The target is a DUF5655 domain-containing protein from Nitrososphaeria, possibly one domain of a longer chain: MSKFGFYPEKSGISFESHLEGLEEQTRALLLNLRTFIKSLGDNVIEEPRPHRIAYAKSLNFRIFVDVQPKDDSLIISIRKGRTDPLITCIVKSPSELEVIKVQISEAYSKIK
The starting binder is a nanobody, numbered straight along its chain: EVQLVESGGGLVQAGGSLRLSCVASGISIDDLNLAWYRQPPGNERDWVATIWHDRTDYADSVKGRFTVSRDNAKNTLYLQMNSLEPEDTATYYCWDQFLDIWGQGTLVTVSS

Predicted structure:
């Protein structure tokens, strides 16, 4: 029963569970990113999953950004439109995060 | 490498039931953004059902007859189809909206 114990069977997955095991810098990036994404609108749905956090618009439940926290980085994938290529970036710094926020804003605006 | 494989299709009499499976590989099914689509012979693909974190949406034509469920141990999404009608005849596909990945499809034929 160490701190590396088993995953909860089905209901232990939360945003907070994704903070576990992250380096302090990565934890700060994730918290910053979360605040930004949720600020895009009241219709943003956060769906924590076993290995990632998905964000969708509530009306159509279209996922526009997906965040995979790793020990020392965030892997961020962005879907702007159905026919647009998926954009995937590895973010390790606040300056990189600020660049990706622009792409996330565009995806939020464009996804229908 | 993420793949989706459907199975469980076949010939069934009107009023009968079938359960389709969509097995995911290369990723946990709980990390996917899955939907069921179907393509009737000679027609375009039609949306059938989408599964979210804790809700499922269905097309009006299948509500009350079709049910989506998951089995995480088998990394499988199911479509339980009851009270089948000849109009349900189609190739059924599993699709991930965010990755834009389709399975190969499984044929369901409902006879009068």
């Amino acid at each position: 029963m160490s701190k590396f114990g088993f995953y909860p069977e089905k209901s232990g997955i939360s945003f907070e569970s994704h903070l576990e095991g992250l380096e302090e810098q990565t934890r700060a990036l994730l918290l910053n990113l979360r605040t930004f994404i949720k600020s895009l609108g009241d219709n943003v749905i956060e769906e924590p999953r076993p290995h990632r956090i998905a964000y969708a618009k509530s009306l159509n439940f279209r996922i526009f950004v997906d965040v995979q926290p790793k020990d020392d980085s965030l892997i961020i994938s962005i879907r702007k439109g159905r026919t647009d290529p998926l954009i995937t970036c590895i973010v390790k710094s606040p300056s990189e995060l600020e660049v990706i926020k622009v792409q996330i804003s565009e995806a939020y605006s464009k996804i229908k | 490498e993420v793949q989706l494989v459907e199975s469980g299709g076949g010939l069934v009499q009107a009023g009968g039931s079938l359960r389709l499976s969509c097995v995911a590989s290369g990723i946990s099914i709980d990390d996917l953004n899955l939907a069921w689509y179907r393509q009737p012979p000679g027609n375009e693909r039609d949306w059938v059902a989408t599964i979210w974190h804790d809700r499922t949406d269905y097309a009006d034509s299948v509500k009350g007859r079709f049910t989506v469920s998951r089995d995480n141990a088998k990394n499988t999404l199911y479509l339980q189809m009851n009270s089948l009608e000849p109009e349900d005849t189609a190739t059924y596909y599993c699709w991930d909206q965010f990755l834009d990945i389709w399975g190969q499809g499984t044929l369901v034929t409902v006879s009068s």

Both the structures and the binding outcomes here are computed from models of the binder and target together; nothing has been measured.

Take the starting design as the template. Asp31, in the binder's first loop (CDR1), hydrogen-bonds to target His51, side chain and backbone, and forms a salt bridge with target Arg52. Its own backbone also bonds to target Arg49. What is the expected binding outcome of Asp31 to Gly? Probably much diminished binding. The model no longer places the binder with confidence. Gly has no side chain to offer His51 or Arg52, which is a likely reason. The template stands.

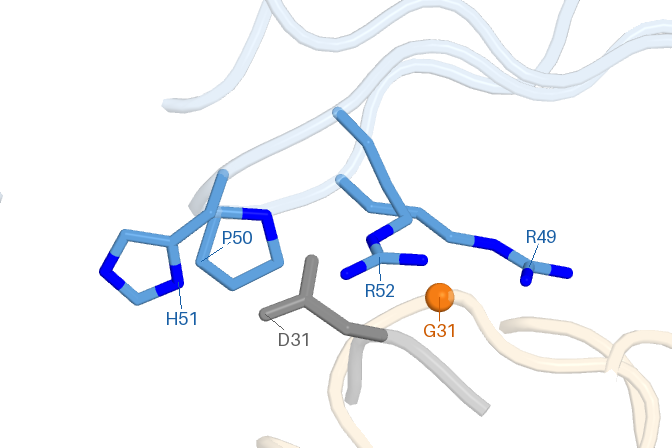
Asp31 to Gly, with the old side chain gray, the new residue orange and target Arg49, Pro50, His51 and Arg52 blue, laid onto the earlier design's pose. Each close-up shows one of several predicted models, with close polar atoms joined by dashes; the text goes by what most predictions agree on, which may be fewer bonds.

Next, three substitutions together: Asp30 to Glu, Leu32 to Phe and Asp100 to Arg. In CDR1, Asp30 packs against target Pro50, and Leu32 makes a backbone hydrogen bond to target Arg49. In the third loop (CDR3), Asp100 lightly touches target Arg79 and Arg82. Tell me if this trio compromises binding. Yes, badly, by prediction, and no dependable placement emerges. Arg100 would bring positive charge towards two target arginines, a plausible problem, though the trio doesn't isolate it. The template is unchanged.

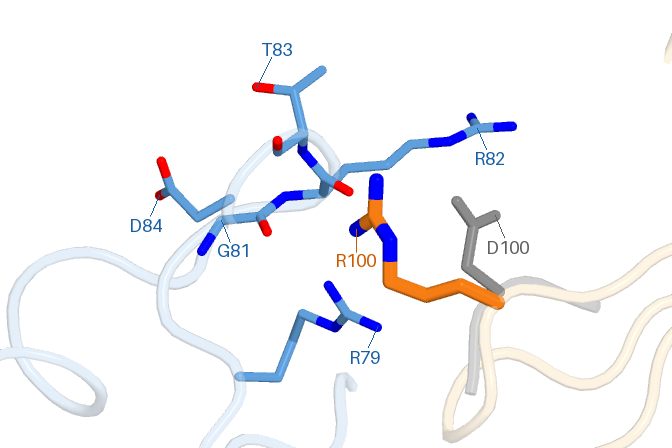
Asp100 to Arg near target Arg79, Gly81, Arg82, Thr83 and Asp84, laid onto the earlier design's pose.

Trp52, in the second loop (CDR2), packs on target Phe61, while Leu99 in CDR3 makes slight contact with target Arg79 and Leu86. If Trp52 to Phe and Leu99 to Ala were made together, would you call the result a stronger or weaker binder? Weaker, by a wide predicted margin, with the binder's position left unresolved. Ala99 gives up greasy surface, which may matter, but the pair can't tell us which substitution does the harm. The template stays.

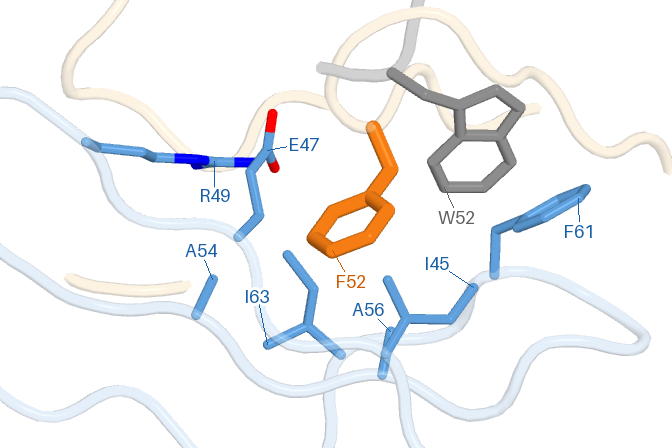
Trp52 to Phe, with target Ile45, Glu47, Arg49, Ala54, Ala56, Phe61 and Ile63.

Now a single substitution in CDR2, Arg55 to Met. The arginine packs on target Phe61. Is binding better afterwards, or not? Not; it's predicted to be worse. Yet Met55 still packs on Phe61 and adds target Phe4, binder Asp30 gains a salt bridge with target Lys10, and binder His53 reaches target Tyr7. The contacts don't explain the loss, a useful warning against simply counting them. The template keeps its arginine.

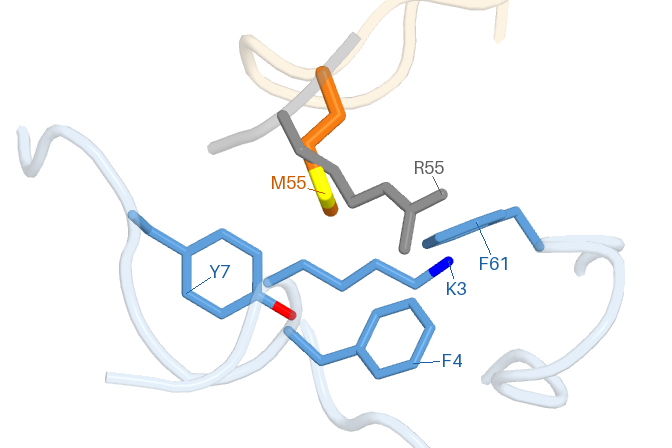
Arg55 to Met, with target Lys3, Phe4, Tyr7 and Phe61.

Consider Asn33 to Asp, Trp52 to Phe and Gln97 to Asp. Asn33 packs on target Ile63, and Trp52 on target Phe61. Gln97, in CDR3, packs on target Arg62 and hydrogen-bonds to the backbone of Ile63. In a hypothetical where the template acquires all three, which direction would binding move? Far downward, most likely, with no trustworthy pose. Asp33 would set a negative charge against oily Ile63, a possible reason among three tangled changes. The template holds.

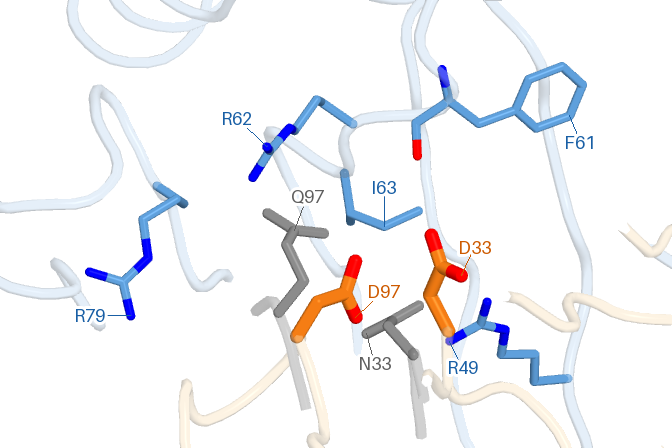
Asn33 to Asp and Gln97 to Asp, with target Arg49, Phe61, Arg62, Ile63 and Arg79, laid onto the earlier design's pose.

Return to CDR1 with Asp31 to Glu and Asn33 to Ser. Asp31 holds target His51 and Arg52; Asn33 rests on target Ile63. Does this pair weaken the interaction between the binder and the target? No, the interaction is predicted to tighten. The pose shifts, but Glu31 keeps the hydrogen bonds to His51 and the salt bridge with Arg52, and now packs on target Pro50. Ser33 hydrogen-bonds to target Arg49. Elsewhere, binder His53 meets target Tyr7, and Gln97 also bonds to the backbone of Phe61. Glu probably works because it keeps the negative charge, though the credit is shared. Both substitutions enter the template.

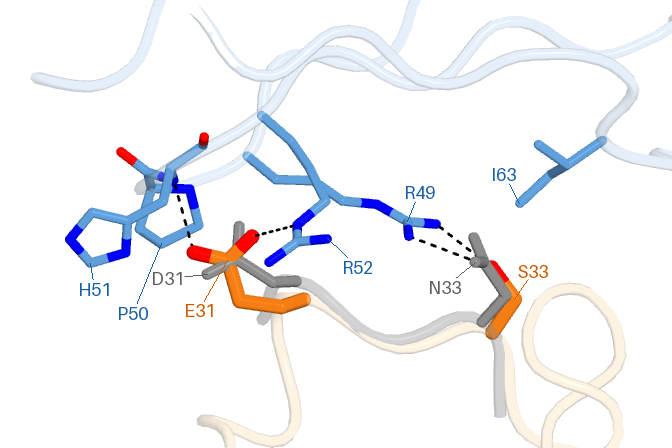
Asp31 to Glu and Asn33 to Ser, with target Arg49, Pro50, His51, Arg52 and Ile63.

What is the expected binding outcome of Glu31 to Asp, Ser33 to Asp and Gln97 to Glu? Before the change, Glu31 grips target His51 and Arg52, Ser33 bonds to target Arg49, and Gln97 bonds to the backbone of target Phe61 and Ile63. Probably much diminished binding, and the model can't settle the binder in place. Two neutral polar side chains have become charged, which may suit this surface poorly, but no single change can be blamed. The template remains.

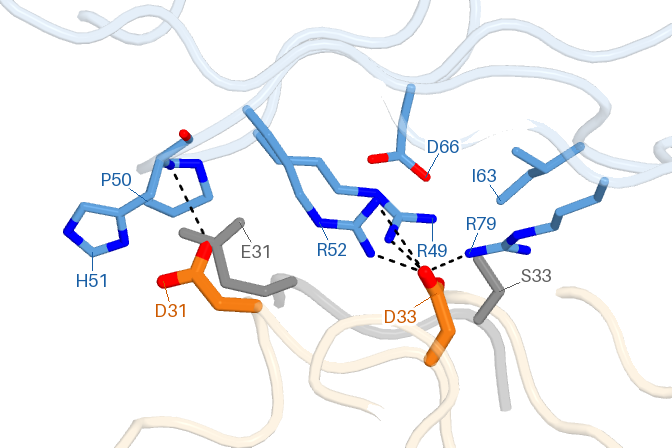
Glu31 to Asp and Ser33 to Asp, with target Arg49, Pro50, His51, Arg52, Ile63, Asp66 and Arg79.

Move to the tip of CDR3. Phe98 packs on target Ile63, Val65, Asp66, Ser77, Arg79 and Leu86, and its backbone bonds to Arg79. Its neighbors Leu99 and Asp100 make only light contacts, with Arg79 and Leu86 and with Arg79 and Arg82. Tell me if Phe98 to Leu, Leu99 to Ile and Asp100 to Arg compromise binding. Yes, severely, by prediction, and no firm pose survives. Arg100 again points to repulsion from the target's arginines, though the other two changes could contribute. The template is untouched.

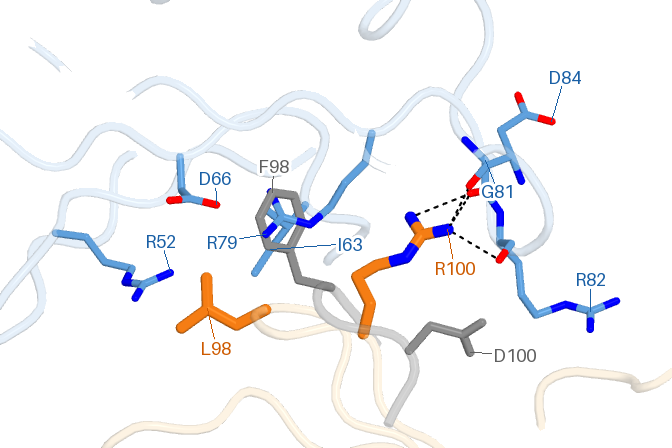
Phe98 to Leu and Asp100 to Arg, with target Arg52, Ile63, Asp66, Arg79, Gly81, Arg82 and Asp84.

Phe98 can also be changed by itself. If Phe98 to Met were made, would you call the result a stronger or weaker binder? Weaker, and by a large predicted margin. Met98 keeps only target Ile63 and Asp66 from that broad set of contacts, and its backbone bond to Arg79 disappears. Binder Leu32 does gain a backbone bond to target Arg49. In this template, the thinner, non-aromatic side chain probably fills the site less well. Phe98 stays.

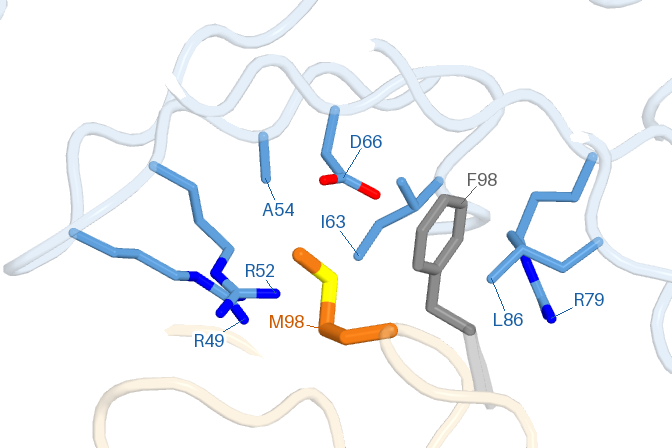
Phe98 to Met, with target Arg49, Arg52, Ala54, Ile63, Asp66, Arg79 and Leu86.

Trp95, at the start of CDR3, packs on target Arg82, and Gln97 bonds to the backbone of target Phe61 and Ile63. Is binding better after Trp95 to Asp and Gln97 to Tyr, or not? Not; it's predicted to be far worse, with no convincing placement. Tyr is much bulkier than Gln and may not fit where Gln97 reaches the target's backbone, but the Trp95 change is equally suspect. The template carries on as before.

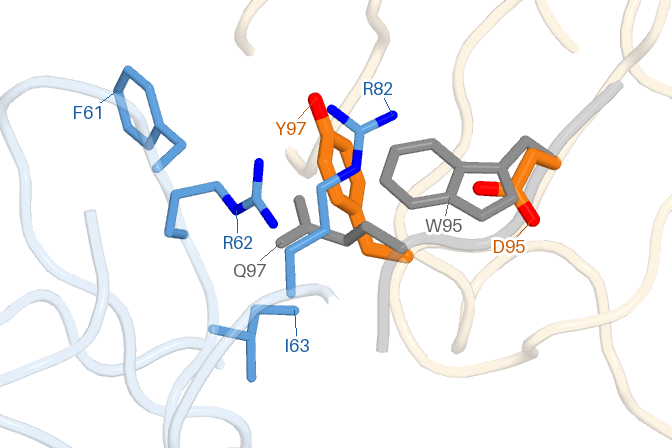
Trp95 to Asp and Gln97 to Tyr, with target Phe61, Arg62, Ile63 and Arg82, laid onto the earlier design's pose.

Trp52 now packs on target Ile45, Glu47, Ala56, Phe61 and Ile63. In a hypothetical where the template acquires Trp52 to Phe alone, which direction would binding move? Upward, most likely. Phe52 keeps every one of those contacts except Ile45. A smaller ring that is still aromatic may simply fit this patch better. Phe52 joins the template.

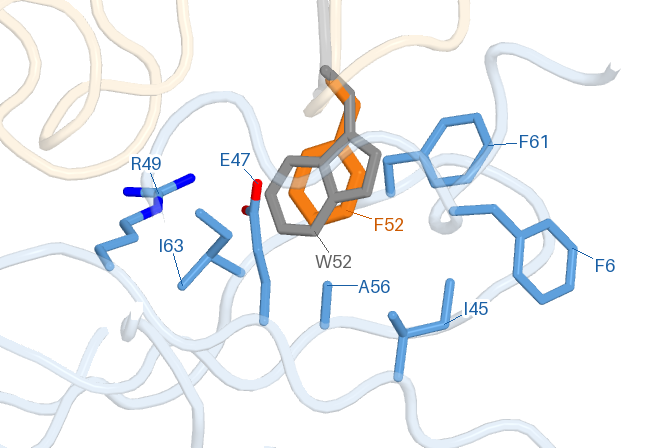
Trp52 to Phe, with target Phe6, Ile45, Glu47, Arg49, Ala56, Phe61 and Ile63.

Does the pair Asp54 to Gln and Asp100 to Thr weaken the interaction between the binder and the target? Asp54, in CDR2, has no steady contact with the target, while Asp100 now forms a salt bridge with target Arg82. Yes, it is predicted to weaken the interaction greatly. Gln54 gains a hydrogen bond to target Glu9, but Thr100 only grazes Arg79 and Leu86. The pose shifts too, and binder Asp30 and Glu31 both lose their packing on target Pro50. Losing the charge that paired with Arg82 is a likely contributor. The template is kept.

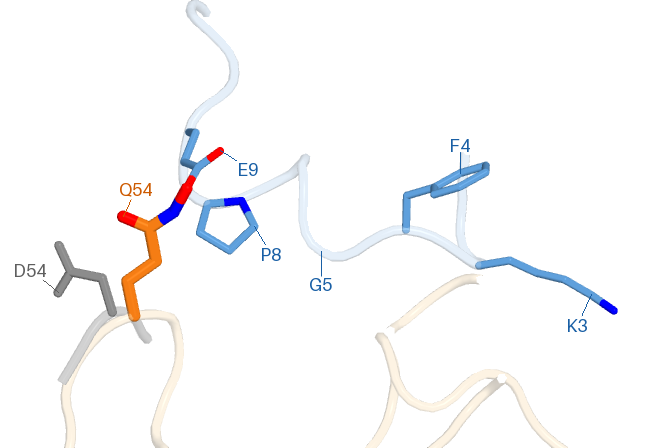
Asp54 to Gln, with target Lys3, Phe4, Gly5, Pro8 and Glu9.

What is the expected binding outcome of Asp30 to Ser and Gln97 to Arg? Asp30 has a salt bridge with target Lys10 and packs on Pro50; Gln97 packs on target Arg62 and Ile63 and bonds to the backbone of Phe61 and Ile63. Probably much diminished binding, with the binder's location uncertain. Arg97 would put like charge beside Arg62, one plausible reason, though Ser30 also loses a charge pair. The template stays put.

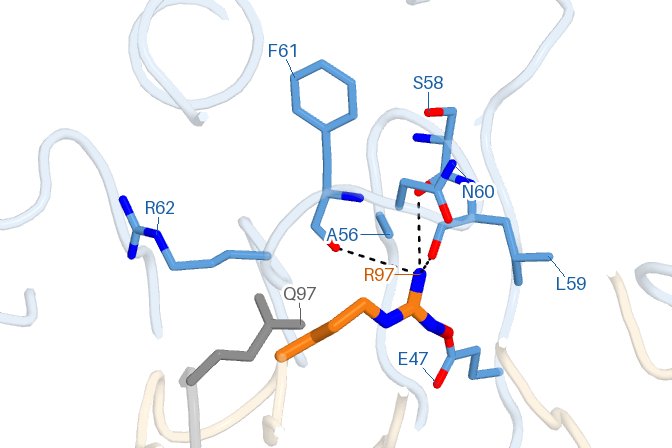
Gln97 to Arg, with target Glu47, Ala56, Ser58, Leu59, Asn60, Phe61 and Arg62.

Tell me if Ile27 to Trp, Glu31 to Trp and Phe52 to Trp compromise binding. Ile27, in CDR1, scarcely meets target Arg52; Glu31 bonds to His51 and pairs with Arg52; Phe52 packs on target Glu47, Ala56, Phe61 and Ile63. Yes, heavily, by prediction, and the model finds no reliable arrangement. Trp31 can't replace Glu31's charge opposite Arg52, a reasonable suspicion in a mixed trio. No change is carried forward.

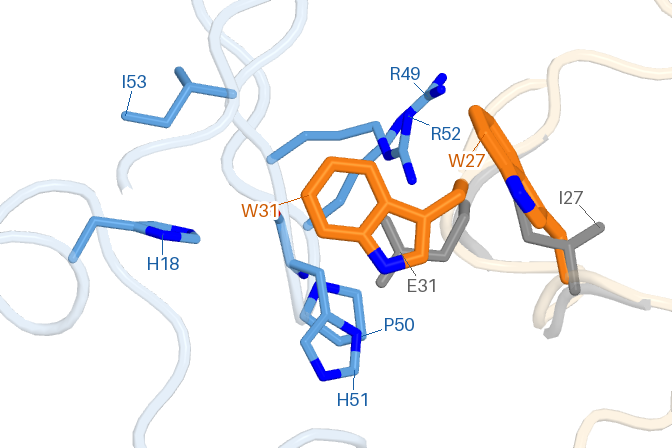
Ile27 to Trp and Glu31 to Trp, with target His18, Arg49, Pro50, His51, Arg52 and Ile53, laid onto the earlier design's pose.

If Glu31 to Leu and Phe52 to Trp were made, starting from those same contacts at 31 and 52, would you call the result a stronger or weaker binder? Weaker, again by a large predicted margin and without a settled pose. Leu31, like Trp31, has no charge for Arg52, which probably hurts, but Trp52 accompanies it both times. The template keeps Glu31 and Phe52.

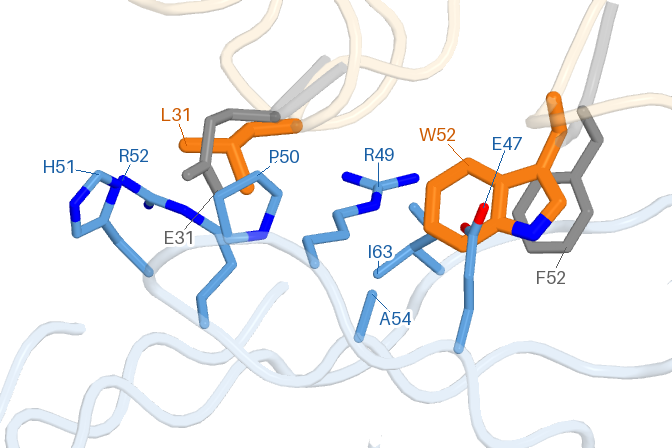
Glu31 to Leu and Phe52 to Trp, with target Glu47, Arg49, Pro50, His51, Arg52, Ala54 and Ile63, laid onto the earlier design's pose.

Now Leu32 to Met, His53 to Gly and Phe98 to Met. Leu32 just brushes target Arg49, His53 hydrogen-bonds to and packs on target Glu47, and Phe98 fills its broad site, now including target Ile78. Is binding better after all three, or not? Better, yes, by prediction. Met32 makes a backbone bond to Arg49, and Gly53 nearly lets go of Glu47. Met98 keeps all of Phe98's contacts except Ile78, including the backbone bond to Arg79. Binder Ser33, Thr50 and Phe52 also add packing on target Ile63, Phe61 and Ala54. Met98 looked poor in an earlier template; flexible Met may adapt to this altered setting, but the trio hides which change helps. All three enter the template.

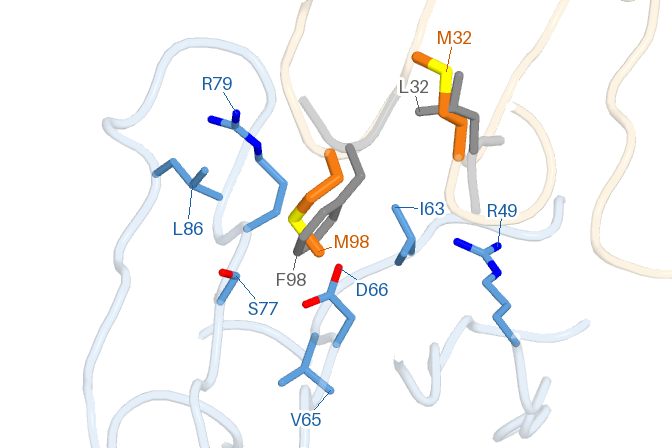
Leu32 to Met and Phe98 to Met, with target Arg49, Ile63, Val65, Asp66, Ser77, Arg79 and Leu86.

That template is the overall best, predicted to bind far better than the starting design, with a confidently modelled interface. It carries Asp31 to Glu, Leu32 to Met, Asn33 to Ser, Trp52 to Phe, His53 to Gly and Phe98 to Met: EVQLVESGGGLVQAGGSLRLSCVASGISIDEMSLAWYRQPPGNERDWVATIFGDRTDYADSVKGRFTVSRDNAKNTLYLQMNSLEPEDTATYYCWDQMLDIWGQGTLVTVSS

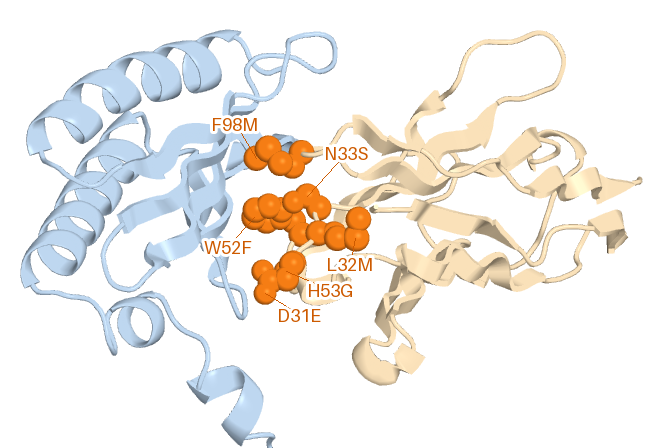
The whole final complex, with the target pale blue, the binder pale orange and the side chains that differ from the start shown as orange spheres.

So what does this target want from a binder? At position 31, the predictions favor an acid that can reach His51 and Arg52. Gly fails there alone, and Leu and Trp fail in company. Position 33 favors a small, neutral polar residue; Asp appears only in failing combinations.

Against Phe61 and its neighbors, position 52 favors an aromatic, with Phe predicted to beat Trp in the one clean comparison. Arg55 is worth keeping, although its contacts don't say why. Position 98 needs a sizeable greasy side chain spanning Ile63 to Leu86, and whether Met serves depends on the rest of the design.

Gln97 is best left alone: Asp, Glu, Tyr and Arg all accompany large predicted losses, though never in isolation. The same caution covers Trp95 and Asp100, which both meet target Arg82. Above all, avoid adding positive charge near the target's arginines, and test substitutions singly where possible, because many of these lessons still come from groups.